# A nanobody against ABC-three component system middle component 8

The surface this nanobody covered was mostly helical, with aromatic and aliphatic side chains at its center and charged residues toward its edges. It belonged to ABC-three component system middle component 8, a protein from Bacillales. Nothing here was measured: both the structures and the effects on binding were computational predictions.

Target sequence: MLIPHKYMNLEKSVLKMSGSIIEVFLNNKTIEFDYLFKIIERKYGIEIYELFIPSLSLLYCLGKINYIVEEDLLEWRNED

Starting nanobody sequence: EVQLVESGGGLVQAGGSLRLSCVASGITFDNWVMAWYRQPPGNERDWVATIFNKHTLYADSVKGRFTVSRDNAKNTLYLQMNSLEPEDTATYYCWDLLRSIWGQGTLVTVSS

Backbone model:
Amino acid sequence: MLIPHKYMNLEKSVLKMSGSIIEVFLNNKTIEFDYLFKIIERKYGIEIYELFIPSLSLLYCLGKINYIVEEDLLEWRNED
Amino acid sequence: EVQLVESGGGLVQAGGSLRLSCVASGITFDNWVMAWYRQPPGNERDWVATIFNKHTLYADSVKGRFTVSRDNAKNTLYLQMNSLEPEDTATYYCWDLLRSIWGQGTLVTVSS
């Protein structure tokens, strides 16, 4: 887990990046890991290297996405 | 009980190499997220490298010199550190993101 005072700015960044990832899923049921990475990298630049995996993991823990290991695919979960 | 235990730290001359290991017990590694962090003396923990399935990501300061890998059959995460510099001196921690657990750390000291 990240350290407290530095973490407050990183938490906002993770939440913002998670929102941008959700926007991609509005038009995609599934997406390849590398393709999603490239989309988000264009928006966030070098910050993606530390923040992308935590942002995906937040969405995974919230039950919003699945990861299909064999195909390296991310899939949006429909909870309705 | 779930534990992560780092090893392989020590004193090394600048330009040298070390291989760190992090062994997990009480869990089976999956292809989800493991990472290395480091804490230089008197400073905050900094991200070093992340492995997720087949993907590896590195902090700019270590790219090209460090390699993260894992062996799921041995429940072990590795960090191969080459071309070490005095600025790499730190306690190195492994981290399992989903379970939110840290190891106890292994000290690496790089002398000039």

Residues are numbered sequentially along each chain, not by an antibody scheme. The target's helices presented Phe33, Phe37, Tyr49, Ile53, Pro54, Ser57 and Tyr60, while its strands supplied Tyr67 and Asp72. The 112-residue nanobody met them mainly through its three binding loops, CDR1, CDR2 and CDR3. Its framework also took part, with Trp47 against target Tyr49 and Glu50, and Asp46 paired with target Lys6.

Every substitution was in the binder. Each design was built from, and compared with, the best one so far, called the incumbent.

## His55Ile

His55Ile, in CDR2, was predicted to diminish binding sharply. Histidine had rested against target Phe33 and Asp72 and hydrogen-bonded to the aspartate. Isoleucine cannot make that side-chain bond, which may explain the loss, although the variant had no reliable pose to inspect.

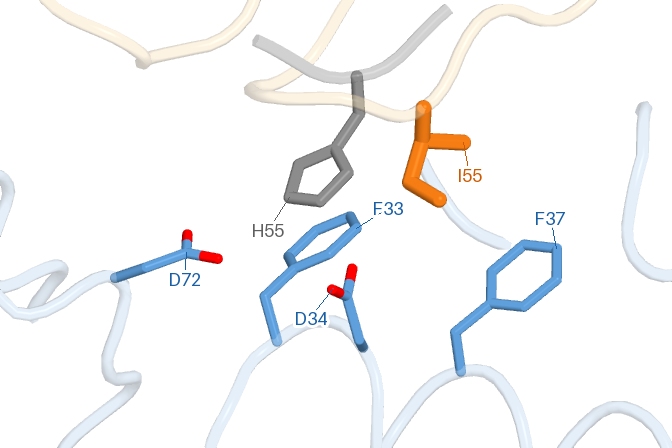
His55Ile beside target Phe33, Asp34, Phe37 and Asp72, with the old side chain gray, the new one orange and target residues blue. Dashes in these pictures mark polar contacts in a single prediction; some don't hold up in repeat predictions, and the text doesn't count them.

## Asn53Ser

Asn53Ser was computed to be unfavorable. This CDR2 asparagine had both touched and hydrogen-bonded to target Tyr67. Serine is also polar but shorter, so it may have lacked the reach. The variant could not be placed with confidence.

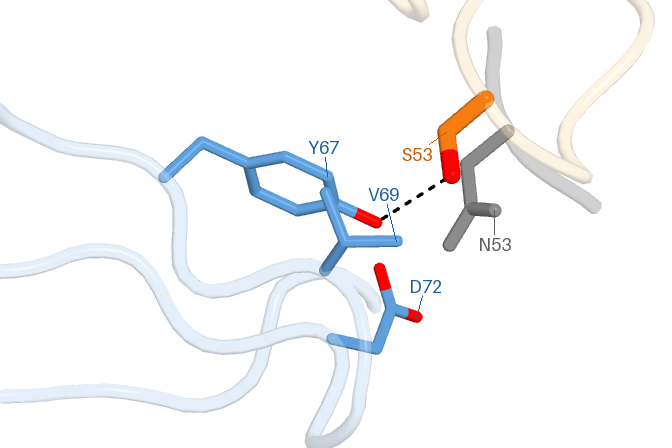
Asn53Ser with target Tyr67, Val69 and Asp72.

## His55Phe

With His55Phe, predicted binding was greatly diminished, and the pose was uncertain. Phenylalanine kept a flat ring to offer target Phe33 but had no nitrogen to bond with target Asp72. Taken with the isoleucine result, this suggested that the site needed histidine's polarity.

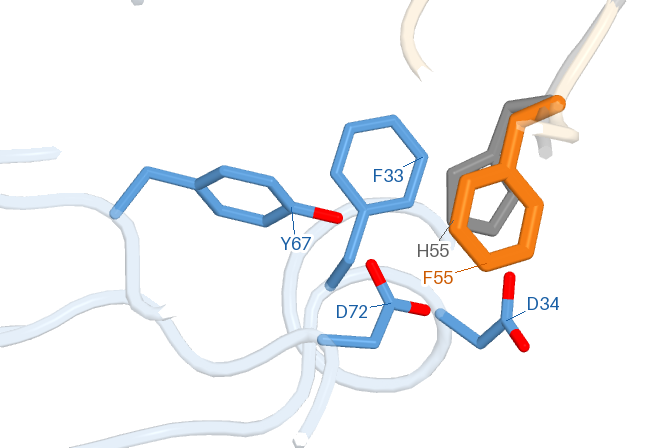
His55Phe laid onto the earlier design's pose, with target Phe33, Asp34, Tyr67 and Asp72.

## Lys54Tyr

Lys54Tyr, also in CDR2, was predicted to diminish binding. Lysine had lain against target Asp72 and formed a salt bridge, a pairing of opposite charges, with it. Tyrosine removed the positive charge, a plausible cause, though no dependable pose emerged.

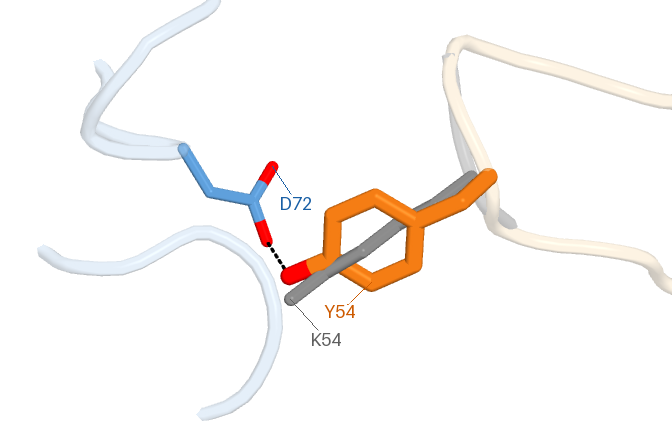
Lys54Tyr near target Asp72.

## Lys54Gln

Lys54Gln was computed to be unfavorable too, again with an unresolved pose. Glutamine is flexible and can donate hydrogen bonds, but it is neutral. The two results together implied that target Asp72 preferred a charged partner here.

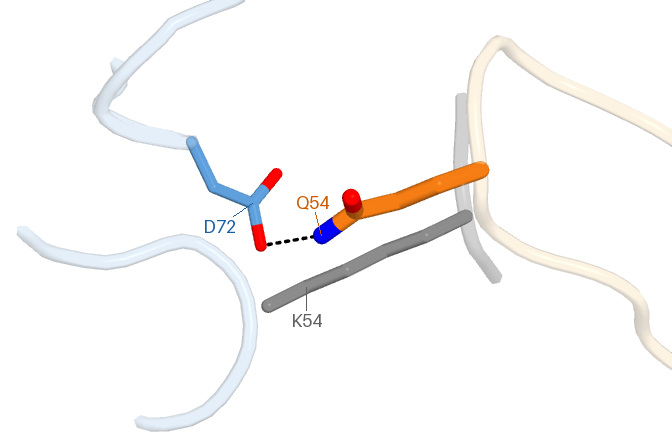
Lys54Gln near target Asp72.

## Val33Leu

Val33Leu, in CDR1, was predicted to diminish binding severely. Valine had packed against target Ile53, and leucine offered similar chemistry with an extra carbon. Crowding was a reasonable inference, but no trustworthy pose was available to confirm it.

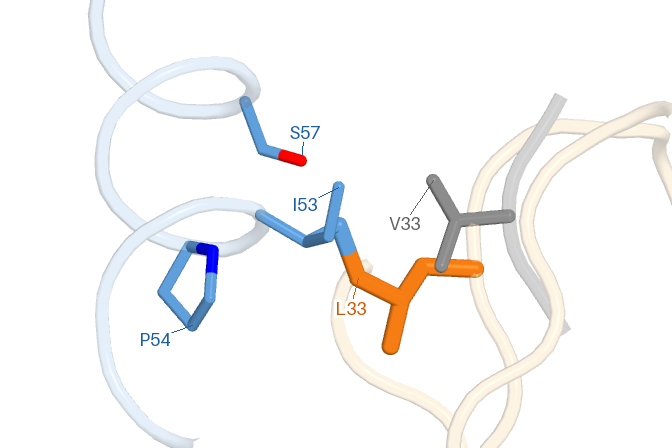
Val33Leu with target Ile53, Pro54 and Ser57.

## Trp32Ile

Trp32Ile was computed to be strongly unfavorable. The CDR1 tryptophan had spread across target Ser57, Tyr60 and Tyr67 and hydrogen-bonded to the serine. Isoleucine had neither a ring nor a side-chain donor, and with the pose in doubt, those losses could not be separated.

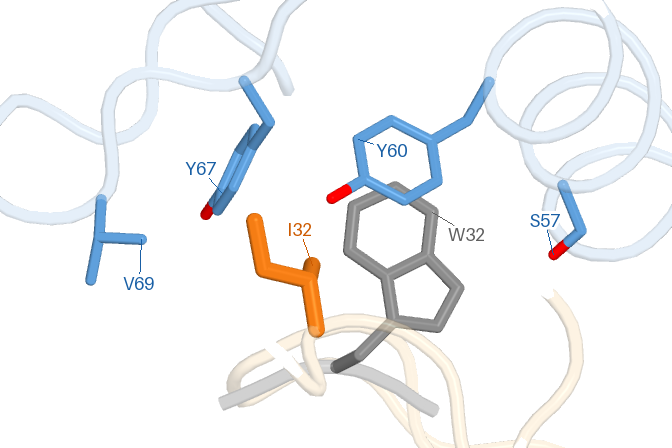
Trp32Ile with target Ser57, Tyr60, Tyr67 and Val69.

## Leu57Phe

Leu57Phe, in CDR2, was predicted to boost binding. Leucine had touched target Phe37 and Ile53. Phenylalanine kept these contacts and also reached target Phe33 and Tyr49, probably because its broad ring filled this aromatic patch more completely. This design replaced the starting sequence as the incumbent.

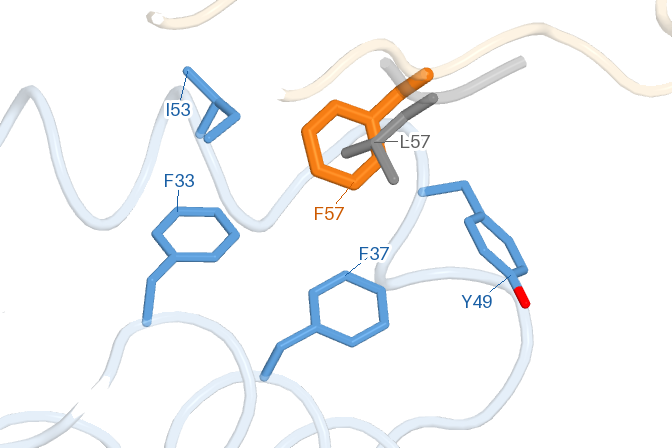
Leu57Phe among target Phe33, Phe37, Tyr49 and Ile53.

## Trp32Phe

Trp32Phe left predicted binding essentially unchanged. In the incumbent, tryptophan contacted target Leu56, Ser57, Tyr60 and Tyr67 and retained its hydrogen bond to Ser57, whereas phenylalanine made no consistent contact with the target. The contacts did not explain this tolerance, but the bond was evidently dispensable in this background. Trp32 was kept.

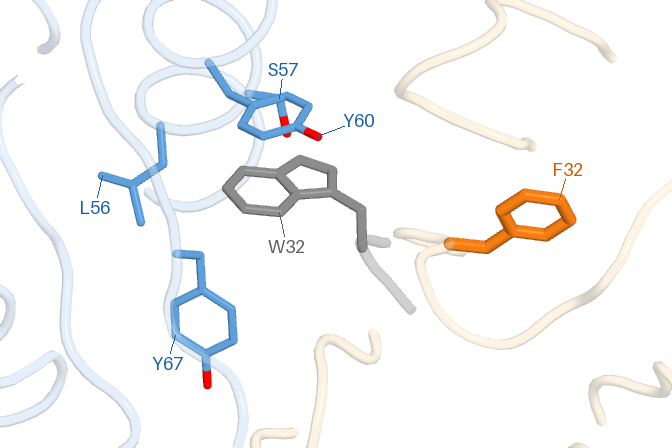
Trp32Phe with target Leu56, Ser57, Tyr60 and Tyr67.

## Thr50Asp

Thr50Asp was computed to be highly unfavorable. The CDR2 threonine had packed against target Ile53, which aspartate only grazed. Elsewhere, binder Lys54 lost its packing with target Asp72, and binder Leu97 with target Pro54. Placing a charge beside a hydrophobic side chain probably carried a cost in shed water and unsettled the wider interface.

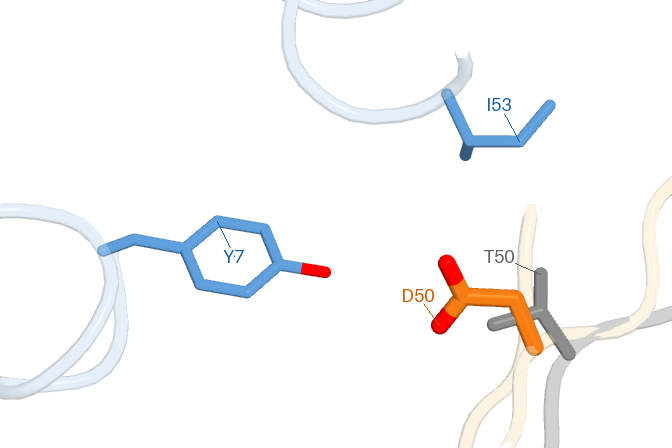
Thr50Asp with target Tyr7 and Ile53.

## Phe52Leu/Phe57Tyr

Together, the CDR2 substitutions Phe52Leu/Phe57Tyr were predicted to diminish binding greatly. Leu52 still touched target Phe33, Ile53 and Tyr67, as phenylalanine had. Tyr57 held on to target Phe37 and Ile53 but lost Phe33 and Tyr49, and binder Lys54 no longer packed against target Asp72. A smaller side chain at 52 or an added hydroxyl at 57 might have spoiled the fit, but neither was tested alone.

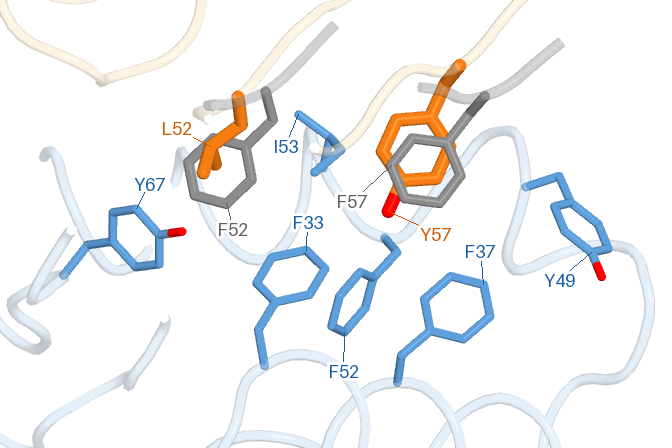
Phe52Leu/Phe57Tyr with the target's Phe33, Phe37, Tyr49, Phe52, Ile53 and Tyr67.

## Phe52Ile

Predicted binding was much diminished by Phe52Ile. Phenylalanine had spanned target Phe33, Ile53 and Tyr67, while isoleucine reached only Phe33. Binder Trp47 also came away from target Tyr49 and Glu50, and binder Thr50 from target Ile53. The ring appeared to help seat the surrounding interface.

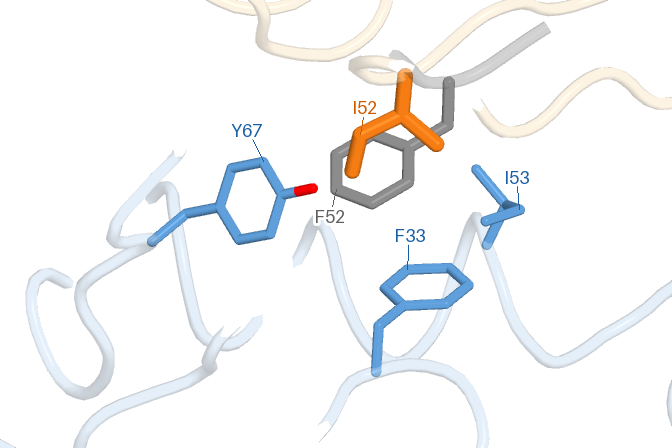
Phe52Ile with target Phe33, Ile53 and Tyr67.

## Phe52Tyr

Phe52Tyr was also computed to be strongly unfavorable. Tyrosine kept the contacts with target Phe33, Ile53 and Tyr67, although binder Trp32 stopped packing against target Ser57. Those contacts hardly accounted for so large a change. Perhaps this site demanded phenylalanine's exact shape and could not accommodate a hydroxyl.

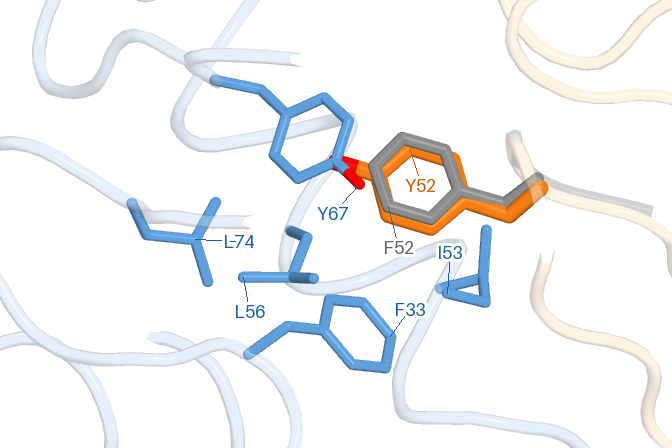
Phe52Tyr with target Phe33, Ile53, Leu56, Tyr67 and Leu74.

## Trp32His/Asn53Gly

The pair Trp32His/Asn53Gly was predicted to diminish binding drastically. Both original residues had touched target Tyr67, with Trp32 hydrogen-bonded to target Ser57 and Asn53 to Tyr67 itself. Shrinking both may have left that tyrosine poorly covered, and glycine may have loosened CDR2. The pose was unreliable, and neither substitution could be singled out.

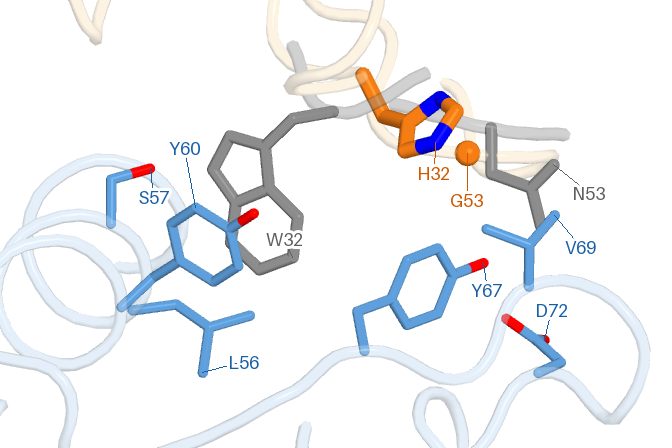
Trp32His/Asn53Gly with target Leu56, Ser57, Tyr60, Tyr67, Val69 and Asp72.

## Asn53Tyr/Leu97Ile

Asn53Tyr/Leu97Ile was computed to be favorable. Tyr53 gave up asparagine's hydrogen bond to target Tyr67 but stayed against that residue and extended to target Val69. In CDR3, Ile97 kept leucine's contact with target Pro54 and lost the one with Ser57. The binder's framework Tyr37 also gained a hydrogen bond to target Glu50.

Wider coverage or a subtle reseating could have supplied the gain, so the credit belonged to the pair. Both substitutions joined Phe57 in the new incumbent.

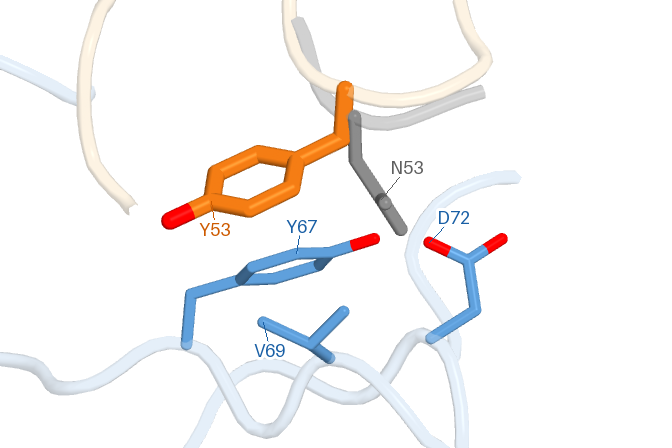
Asn53Tyr with target Tyr67, Val69 and Asp72.

## Ile97Lys

Ile97Lys was predicted to diminish binding. Isoleucine had sat against target Pro54, which lysine scarcely brushed. Binder Tyr37 lost its bond to target Glu50, and binder Leu98 its contact with target Ser57. Proline's nonpolar ring was presumably better matched by a compact hydrophobic side chain than by a long charged one.

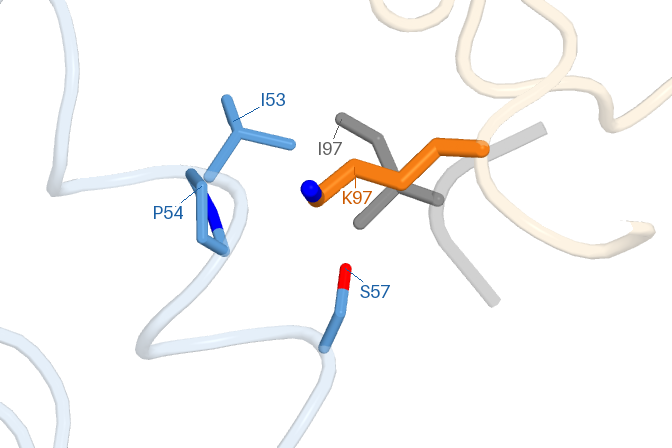
Ile97Lys with target Ile53, Pro54 and Ser57.

## Phe57Val/Leu98Phe

Phe57Val/Leu98Phe was computed to be very unfavorable. The incumbent's Phe57 had contacted target Phe33, Phe37 and Ile53, whereas valine touched only Tyr49. In CDR3, Phe98 preserved leucine's contacts with target Ser57 and Tyr60 and added Cys61. Emptying the aromatic patch seemed the likelier cause, given the earlier gain from Leu57Phe, but the effect of Phe98 alone remained unknown.

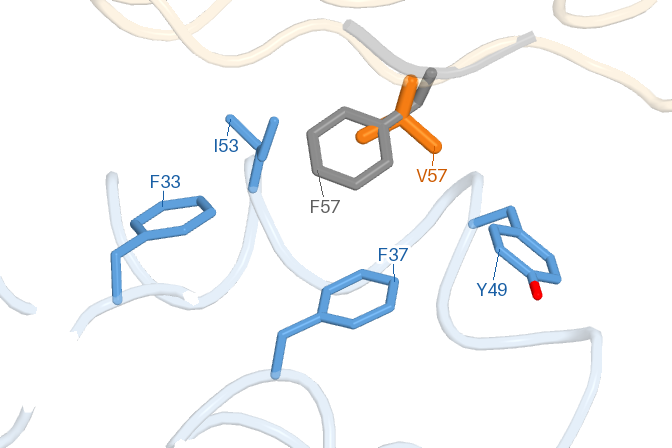
Phe57Val with target Phe33, Phe37, Tyr49 and Ile53.

## Tyr53Gln

Tyr53Gln was computed to be about neutral. Glutamine lay against target Tyr67 and Val69 just as tyrosine had. Recalling the poorer result with serine, reach seemed to matter more here than an aromatic ring. The incumbent retained Tyr53.

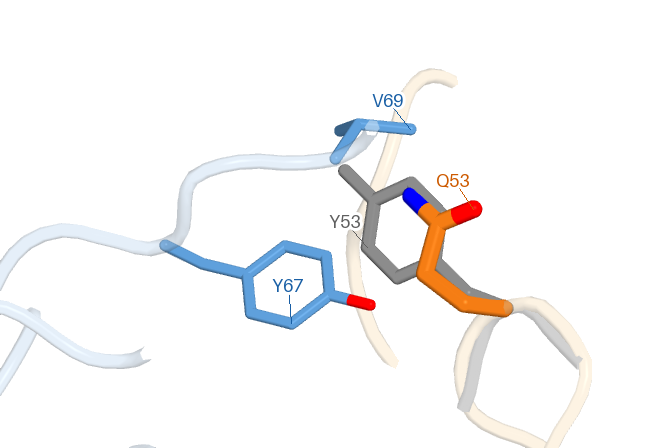
Tyr53Gln with target Tyr67 and Val69.

## Val33Gly

Val33Gly was predicted to boost binding. Glycine all but gave up valine's contact with target Ile53, yet new packing appeared elsewhere: binder Tyr37 against target Glu50, binder Trp95 against target Pro54, and binder Ile97 against target Ile53. Removing the side chain may have let the surfaces settle closer, which would also fit the penalty for leucine. This design became the incumbent.

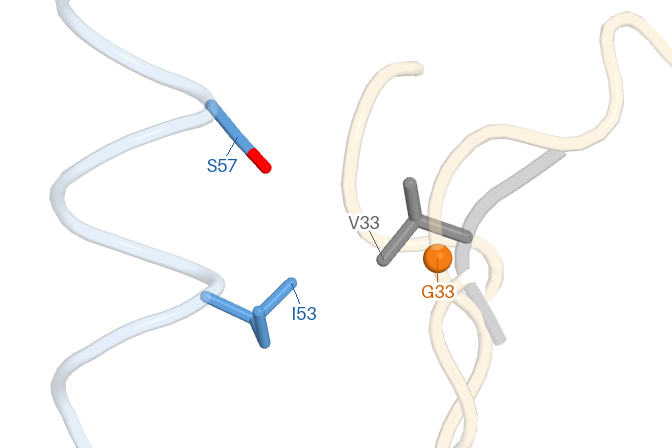
Val33Gly with target Ile53 and Ser57.

## The resulting nanobody

The best design overall carried Val33Gly/Asn53Tyr/Leu57Phe/Leu97Ile. It was predicted to bind far better than the starting nanobody, and its interface was modelled with confidence.

Final sequence: EVQLVESGGGLVQAGGSLRLSCVASGITFDNWGMAWYRQPPGNERDWVATIFYKHTFYADSVKGRFTVSRDNAKNTLYLQMNSLEPEDTATYYCWDILRSIWGQGTLVTVSS

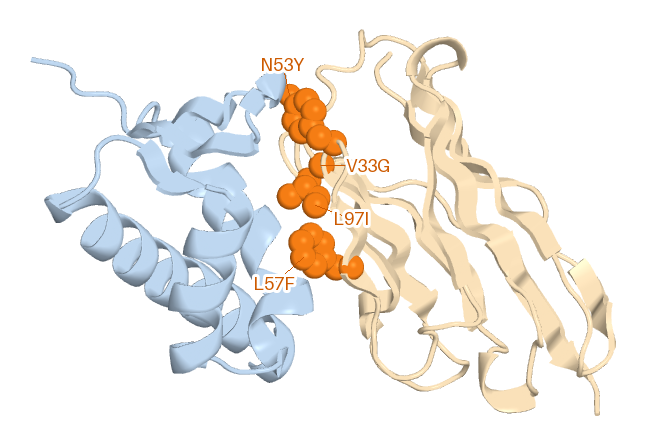
The whole final complex, with the target pale blue, the binder pale orange and side chains that differ from the start shown as orange spheres.

## What this target wants from a binder

The predictions favored close nonpolar packing around target Phe33, Phe37 and Ile53. Phenylalanine served best at binder positions 52 and 57, supported by Thr50, while glycine at 33 appeared to leave room for neighboring residues to close in. At target Asp72, the preference was for a positive charge from Lys54 and a hydrogen bond from His55.

Other sites allowed more choice. Position 53 took tyrosine or glutamine, both long enough to cover target Tyr67 and Val69, and position 32 accepted tryptophan or phenylalanine. Beside target Pro54, the predictions favored an aliphatic residue at 97. Binder Leu98 covered target Ser57, Tyr60 and Cys61. Binder Trp95 and the framework's Tyr37, Glu44, Arg45, Asp46 and Trp47 completed the interface, but were never varied.

The predictions argued against aspartate at 50, lysine at 97, added bulk at 33, isoleucine at 32, serine at 53, and neutral replacements for Lys54 or nonpolar ones for His55. Position 52 was especially exacting, as even an added hydroxyl was computed to be strongly unfavorable.